# Editing a nanobody against an aphid L-dopachrome isomerase

The starting design is a 119-residue nanobody that sits across helices and an adjoining loop of its target, L-dopachrome isomerase from Aphidomorpha. Every complex here is modelled, and every binding outcome is predicted rather than measured.

Target sequence: MSYTIDTNLAASQVPDGFLSDTSDFLCALFDRPKKVIMGQLRSGQEFDFSGSTDNCVVMNLTRGSLRPNTTTDEEAIERYVAAISEYLQNALGVPKSRIMIFYYEHDMALIGNNGRTLKRIWSEIGTFPSD

Starting nanobody: EVQLVESGGGVVQPGGSLRLSCAASGSIASFRAMYWYRQAAGIERELIATILSGGPIVYVDSVKGRFTISRDNSENTMYLQMNSLRAEDTGLYYCAALVDDDSEGFAYWGQGTLVTVSS

Folding the sequences together gives this model.
Amino acid sequence: MSYTIDTNLAASQVPDGFLSDTSDFLCALFDRPKKVIMGQLRSGQEFDFSGSTDNCVVMNLTRGSLRPNTTTDEEAIERYVAAISEYLQNALGVPKSRIMIFYYEHDMALIGNNGRTLKRIWSEIGTFPSD
Amino acid sequence: EVQLVESGGGVVQPGGSLRLSCAASGSIASFRAMYWYRQAAGIERELIATILSGGPIVYVDSVKGRFTISRDNSENTMYLQMNSLRAEDTGLYYCAALVDDDSEGFAYWGQGTLVTVSS
């Protein structure tokens, strides 16, 4: 699972340990080990968010799947988005109305790590992540 | 190795309250995160509340405003105060803790404590 967080908050406005806290929260929310979670913070970015330069966050979250986009569990996604929005507001002080989250599913046959596809790696250990 | 032991589960009527405890064998002040999960019969375990080392406390919508997570570092114990209980809150409640930056990544788990909200 990977995520990027883009914000117009300055680096000094982002709490120490924010990226580690975010990964710890996401590993618990999605029930995934931290070793499969990759995160990137981009602070100090320029934004026009609905015609305003007030503090905002855009998050892109990608999960690996064996069957991406075949059936969407909209109730689960609503719970994830609600929980992540709550986390980001508490952690960064940005109101939820200025937090946008993009949720993606990506084919594990098309994701590489350690010179191999995730589909290949997971087939060898006999465990596939549940969506 | 950390051991977690939940207690405080039981049978309660709708609208009632329970306080769950999660006692740790180690110092919880050094933990990266602590969590409460619940699992109803036949469904996947769900995260319901978390405390992160950076300070954020997060609740899922289904419990927000009714449940309160807290820690007592001197007792090495995490709590879940559960108010306004509903039938859908019935399940096995687990605590979990992420102790260090271990690349294996999953939390240590308690055995669970059963909460039954009977109408």
């Amino acid at each position: 699972m990977s995520y990027t967080i883009d914000t117009n908050l300055a680096a000094s406005q982002v709490p120490d340990g924010f990226l580690s806290d975010t990964s710890d929260f996401l590993c618990a929310l999605f029930d995934r080990p931290k070793k499969v979670i990759m995160g990137q913070l981009r602070s100090g970015q320029e934004f026009d968010f609905s015609g305003s330069t007030d503090n905002c966050v855009v998050m892109n979250l990608t999960r690996g799947s064996l069957r991406p986009n075949t059936t969407t569990d909209e109730e689960a996604i609503e719970r994830y988005v609600a929980a992540i929005s709550e986390y980001l507001q508490n952690a960064l002080g940005v109101p939820k109305s200025r937090i946008m989250i993009f949720y993606y599913e990506h084919d594990m046959a098309l994701i590489g790590n350690n010179g191999r596809t995730l589909k290949r790696i997971w087939s060898e250990i006999g465990t596939f992540p549940s969506d | 190795e950390v051991q977690l032991v939940e207690s405080g589960g039981g049978v309660v009527q709708p609208g009632g309250s329970l306080r769950l405890s999660c006692a740790a064998s180690g110092s919880i002040a050094s933990f990266r995160a602590m969590y409460w999960y619940r699992q109803a019969a036949g469904i996947e375990r769900e995260l319901i509340a978390t405390i992160l080392s950076g300070g954020p406390i997060v609740y899922v919508d289904s419990v927000k405003g009714r449940f309160t997570i807290s820690r007592d570092n001197s007792e090495n114990t995490m709590y879940l105060q559960m108010n306004s209980l509903r039938a859908e809150d019935t399940g096995l409640y687990y605590c979990a803790a992420l102790v260090d930056d271990d690349s294996e990544g999953f939390a240590y788990w308690g055995q669970g404590t059963l909460v039954t909200v009977s109408s």

Numbering runs sequentially along each chain, without an antibody scheme. The binder's CDR2 loop and nearby framework cover target Phe25, Ala28 and Tyr87. CDR1 reaches target Ser20 and Asp24, while CDR3 meets the target loop at Pro33, Lys34 and Lys35. Each mutant is made from, and compared with, the parent sequence, meaning the best design so far.

## 1. L52Y/I57L/F106Y

Binder Leu52 rests against target Asp21, Asp24, Phe25 and Tyr87. Ile57's backbone hydrogen-bonds to target Asn90, and Phe106 touches target Pro33. How would L52Y/I57L/F106Y change engagement with the target?

Prediction: It weakens engagement greatly. No reliable pose emerges, so contacts cannot show which edit is responsible.

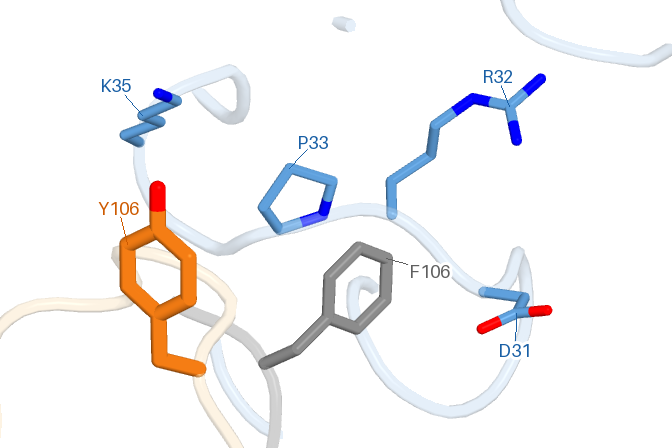
F106Y overlaid on the parent pose, with the old side chain gray, the new one orange, and target Asp31, Arg32, Pro33 and Lys35 blue. In every panel, a dashed line is a polar contact in that particular model; the description keeps to bonds found in a majority of the models.

## 2. L52G/V58P/G105L

Binder Leu52 and Val58 both contact target Phe25 and Tyr87, while Gly105 grazes the target loop. Is L52G/V58P/G105L likely to reinforce the interaction?

Prediction: No, it is likely severely undermined. The binder cannot be placed with confidence. Lost hydrophobic packing is a plausible but unisolated cause.

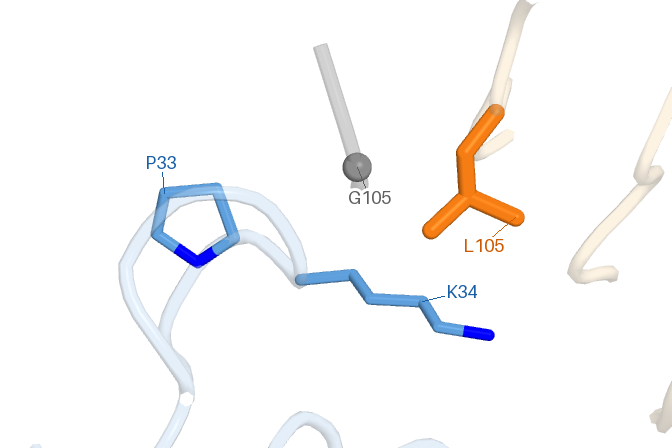
G105L overlaid on the parent pose, near target Pro33 and Lys34.

## 3. P56T

Binder Pro56 lies against target Tyr87. Does P56T compromise binding?

Prediction: It doesn't; it strengthens it greatly, and this mutant becomes the parent sequence. Thr56 keeps that contact and adds target Asn90 and Ala91. Binder Arg32 gains packing against target Asp24, although Asp101 loses its salt bridge to target Lys34. Removing proline's rigid ring may let CDR2 fit the helix better.

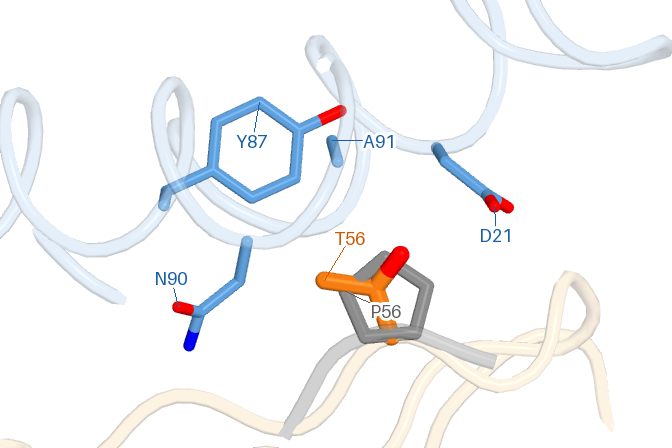
P56T with target Asp21, Tyr87, Asn90 and Ala91.

## 4. I57L/D102N/F106T

Binder Ile57 bonds to target Asn90, Asp102 has no steady partner, and Phe106 leans on target Pro33. Does the I57L/D102N/F106T mutant bind less or more avidly than the parent sequence?

Prediction: More avidly, so all three edits carry forward. Leu57 keeps the backbone bond, Thr106 only brushes target Pro33, and binder Glu104 gains a backbone hydrogen bond with target Lys35. CDR3 may settle better, but no single edit can take the credit.

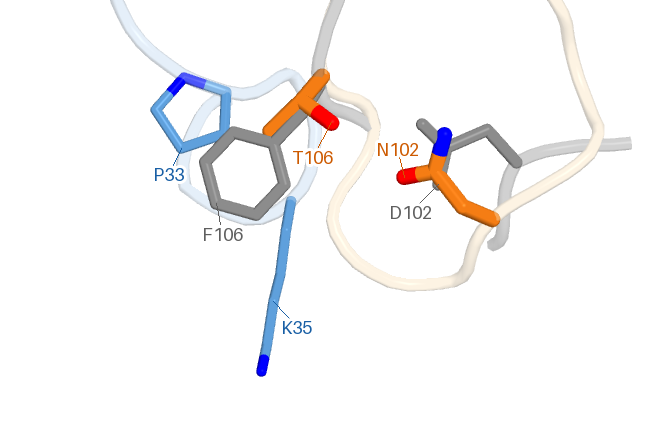
F106T and D102N with target Pro33 and Lys35.

## 5. E104L

Binder Glu104 holds target Lys35 through packing, a salt bridge and a backbone hydrogen bond. In which direction does E104L push binding?

Prediction: Sharply downward. Leu104 scarcely reaches the lysine and the pose shifts, breaking hydrogen bonds from binder Arg32 to target Ser20 and from Gly105 to target Lys34. The lost charge pair probably anchors CDR3.

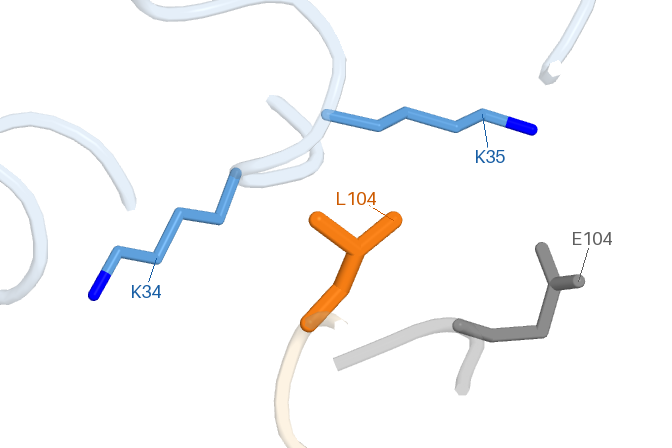
E104L near target Lys34 and Lys35, with the parent overlaid on the new pose.

## 6. S103P

Binder Ser103 only skims target Lys35. What is the expected outcome of S103P?

Prediction: Likely comparable to the parent sequence, which is retained. Pro103 has no steady contact, binder Thr106 settles against target Pro33, and Glu104 loses its backbone bond but keeps its salt bridge. That backbone bond appears dispensable here.

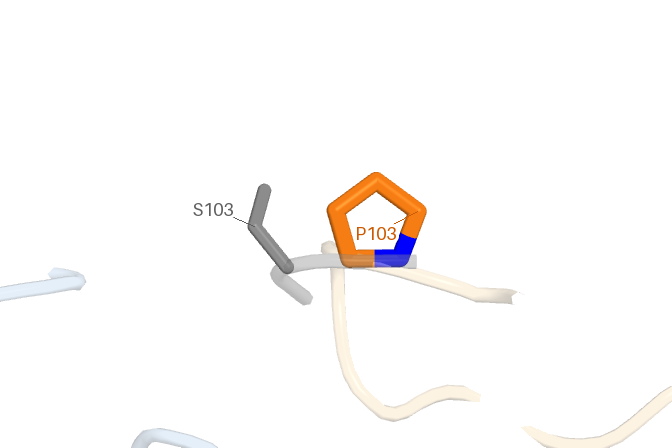
S103P, with no target residue close enough to draw.

## 7. L98K

Binder Leu98 sits against target Asp24. How would L98K change engagement?

Prediction: It weakens engagement greatly, despite a new salt bridge to that aspartate. Binder Tyr35 and Leu52 lose their contacts with target Asp24, and binder Asp101 brings a like charge near it. These disturbances may outweigh the new pairing.

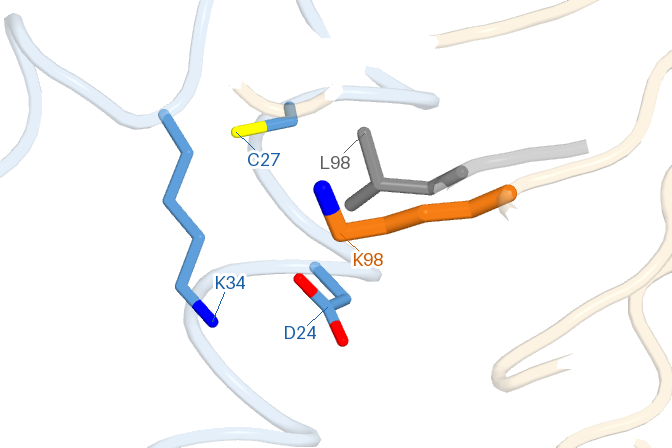
L98K with target Asp24, Cys27 and Lys34.

## 8. G54S/L98R/G105L

The backbones of binder Gly54 and Gly105 bond to target Asp21 and Lys34 respectively, and Leu98 touches target Asp24. Is G54S/L98R/G105L likely to reinforce the interaction?

Prediction: No, it is likely left as is, and the parent sequence stays. Ser54 adds a hydrogen bond to target Asp21, and Arg98 forms a salt bridge with target Asp24. Binder Ser103 takes over the backbone bonds to target Lys34 and Lys35 from positions 105 and 104. Gains and losses may cancel.

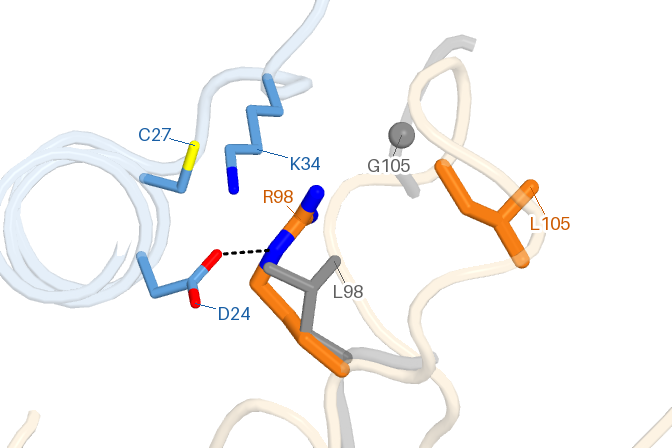
L98R and G105L with target Asp24, Cys27 and Lys34.

## 9. S53R/D101P/E104D

Binder Ser53 hydrogen-bonds to target Asp21, Asp101 has no steady contact, and Glu104 pairs with target Lys35. Does S53R/D101P/E104D compromise binding?

Prediction: Yes, binding is compromised. Arg53 and Asp104 make only glancing contacts, Pro101 makes no steady one, and binder Gly105 loses its backbone bond. Aspartate may be too short for the salt bridge, though the other edits could contribute.

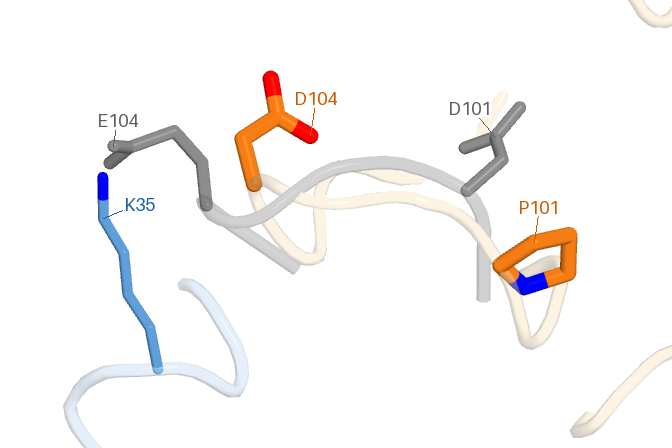
E104D and D101P with target Lys35.

## 10. Y35F

Binder Tyr35 touches target Ala28 and hydrogen-bonds to the backbone of target Asp24. Does the Y35F mutant bind less or more avidly?

Prediction: About equally avidly, and the edit is not kept. Phe35 retains the packing without the hydrogen bond, while binder Leu52 loses touch with target Asp24. The hydroxyl seems to contribute little.

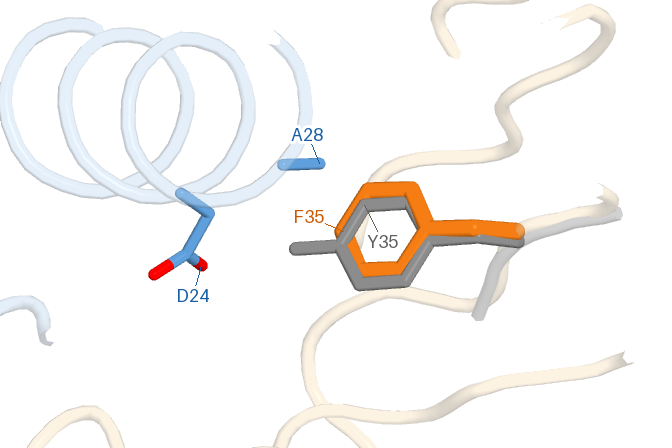
Y35F with target Asp24 and Ala28.

## 11. E104G

Binder Glu104 engages target Lys35 with both side chain and backbone. In which direction does E104G push binding?

Prediction: Steeply downward. Gly104 merely grazes target Lys34, and binder Arg32 and Gly105 lose the same hydrogen bonds as with E104L. Since bulky and tiny replacements both suffer, the missing carboxylate is the likely cause.

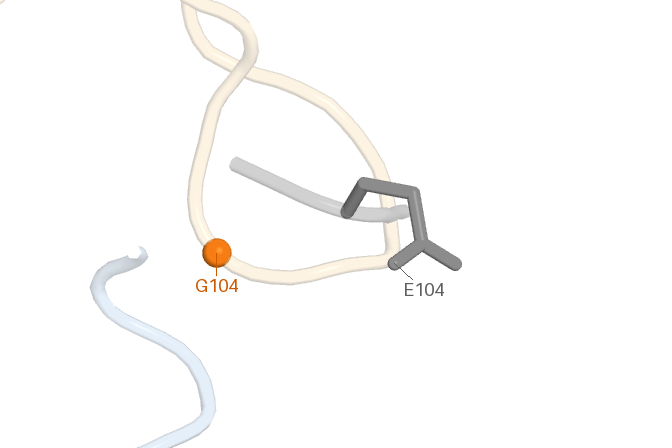
E104G with the parent overlaid on the new pose and no target residue close enough to draw.

## 12. L52R/G54H/E104V

Binder Leu52 covers target Phe25 and Tyr87, Gly54 bonds to target Asp21, and Glu104 pairs with target Lys35. What outcome is expected for L52R/G54H/E104V?

Prediction: Likely severely impaired relative to the parent sequence. There is no dependable pose to interpret, but the edits may disrupt CDR2 and CDR3 together.

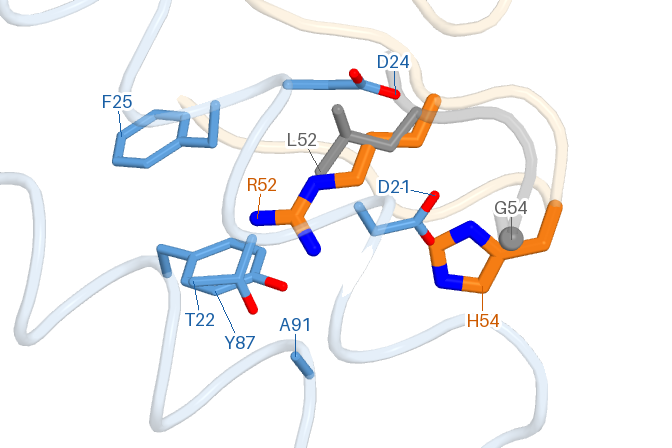
L52R and G54H overlaid on the parent pose, near target residues including Asp21, Asp24, Phe25 and Tyr87.

## 13. L98Y

Binder Leu98 contacts target Asp24. How would L98Y change engagement?

Prediction: It weakens engagement. Tyr98 only brushes target Cys27, and binder Ser53, Glu104 and Gly105 lose hydrogen bonds to the target. The larger ring probably fits poorly and unsettles the loops.

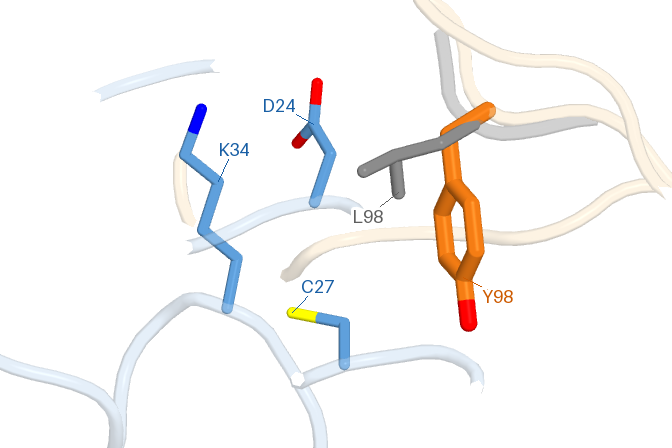
L98Y with target Asp24, Cys27 and Lys34.

## 14. G105P

Binder Gly105 pairs backbone to backbone with target Lys34. Is G105P likely to reinforce the interaction?

Prediction: No, it is likely undermined. Pro105 has no lasting contact, and binder Glu104 loses its salt bridge and backbone bond to target Lys35. Proline lacks an amide hydrogen and restricts the backbone, which may spoil this pairing.

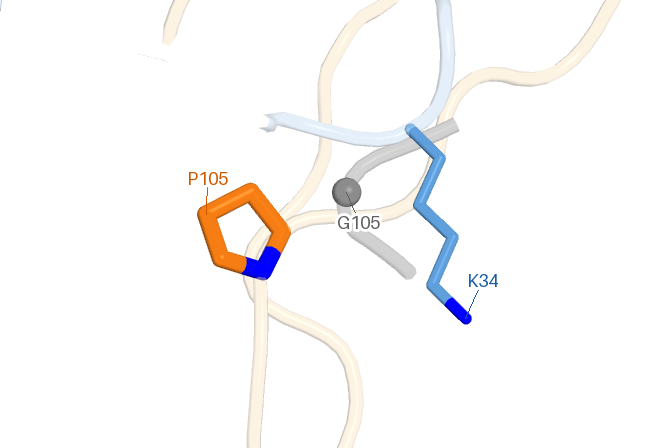
G105P with target Lys34.

## 15. V58S/L98F/G105W

Binder Val58 rests on target Phe25, Glu86 and Tyr87, Leu98 meets target Asp24, and Gly105 bonds to target Lys34. Does V58S/L98F/G105W compromise binding?

Prediction: Yes, severely. The pose is too uncertain to explain why, although lost hydrophobic packing and crowding in CDR3 are both plausible.

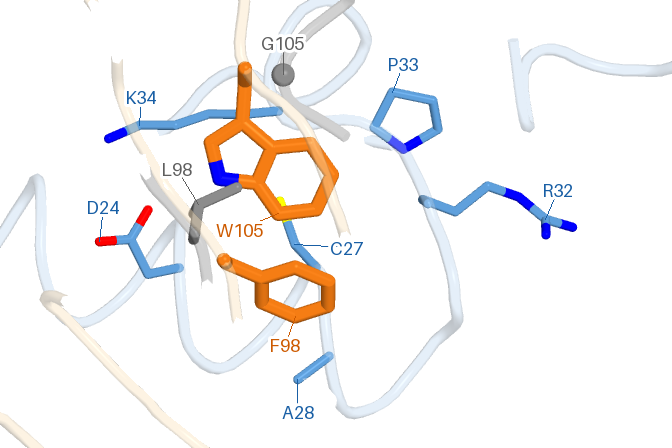
G105W and L98F with target residues including Asp24, Cys27, Pro33 and Lys34.

## What does this target want from a binder?

The best design is mutant 4, which carries P56T/I57L/D102N/F106T. It has a confidently modelled interface and is predicted to bind far better than the start.

Final nanobody: EVQLVESGGGVVQPGGSLRLSCAASGSIASFRAMYWYRQAAGIERELIATILSGGTLVYVDSVKGRFTISRDNSENTMYLQMNSLRAEDTGLYYCAALVDDNSEGTAYWGQGTLVTVSS

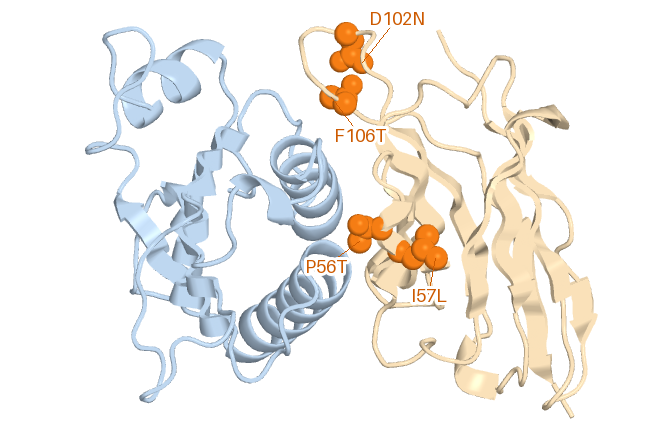
The final complex, with the target pale blue, the binder pale orange, and side chains that differ from the start as orange spheres.

On the helices, the predictions favor threonine over proline at binder position 56. They also support keeping hydrophobic Leu52 and Val58 over target Phe25 and Tyr87, although these positions change only alongside other edits. In the best model, binder Arg32 pairs with target Asp24, while Ser53 and Gly54 bond to target Asp21. Either tyrosine or phenylalanine at position 35 suits target Ala28.

In CDR3, the predictions favor leucine at 98, a glutamate at 104 that reaches target Lys35, and a backbone able to pair with target Lys34. They argue against shortening or neutralizing Glu104, placing proline at 105, or placing lysine or tyrosine at 98. An added salt bridge need not improve predicted binding when neighboring contacts are lost with it.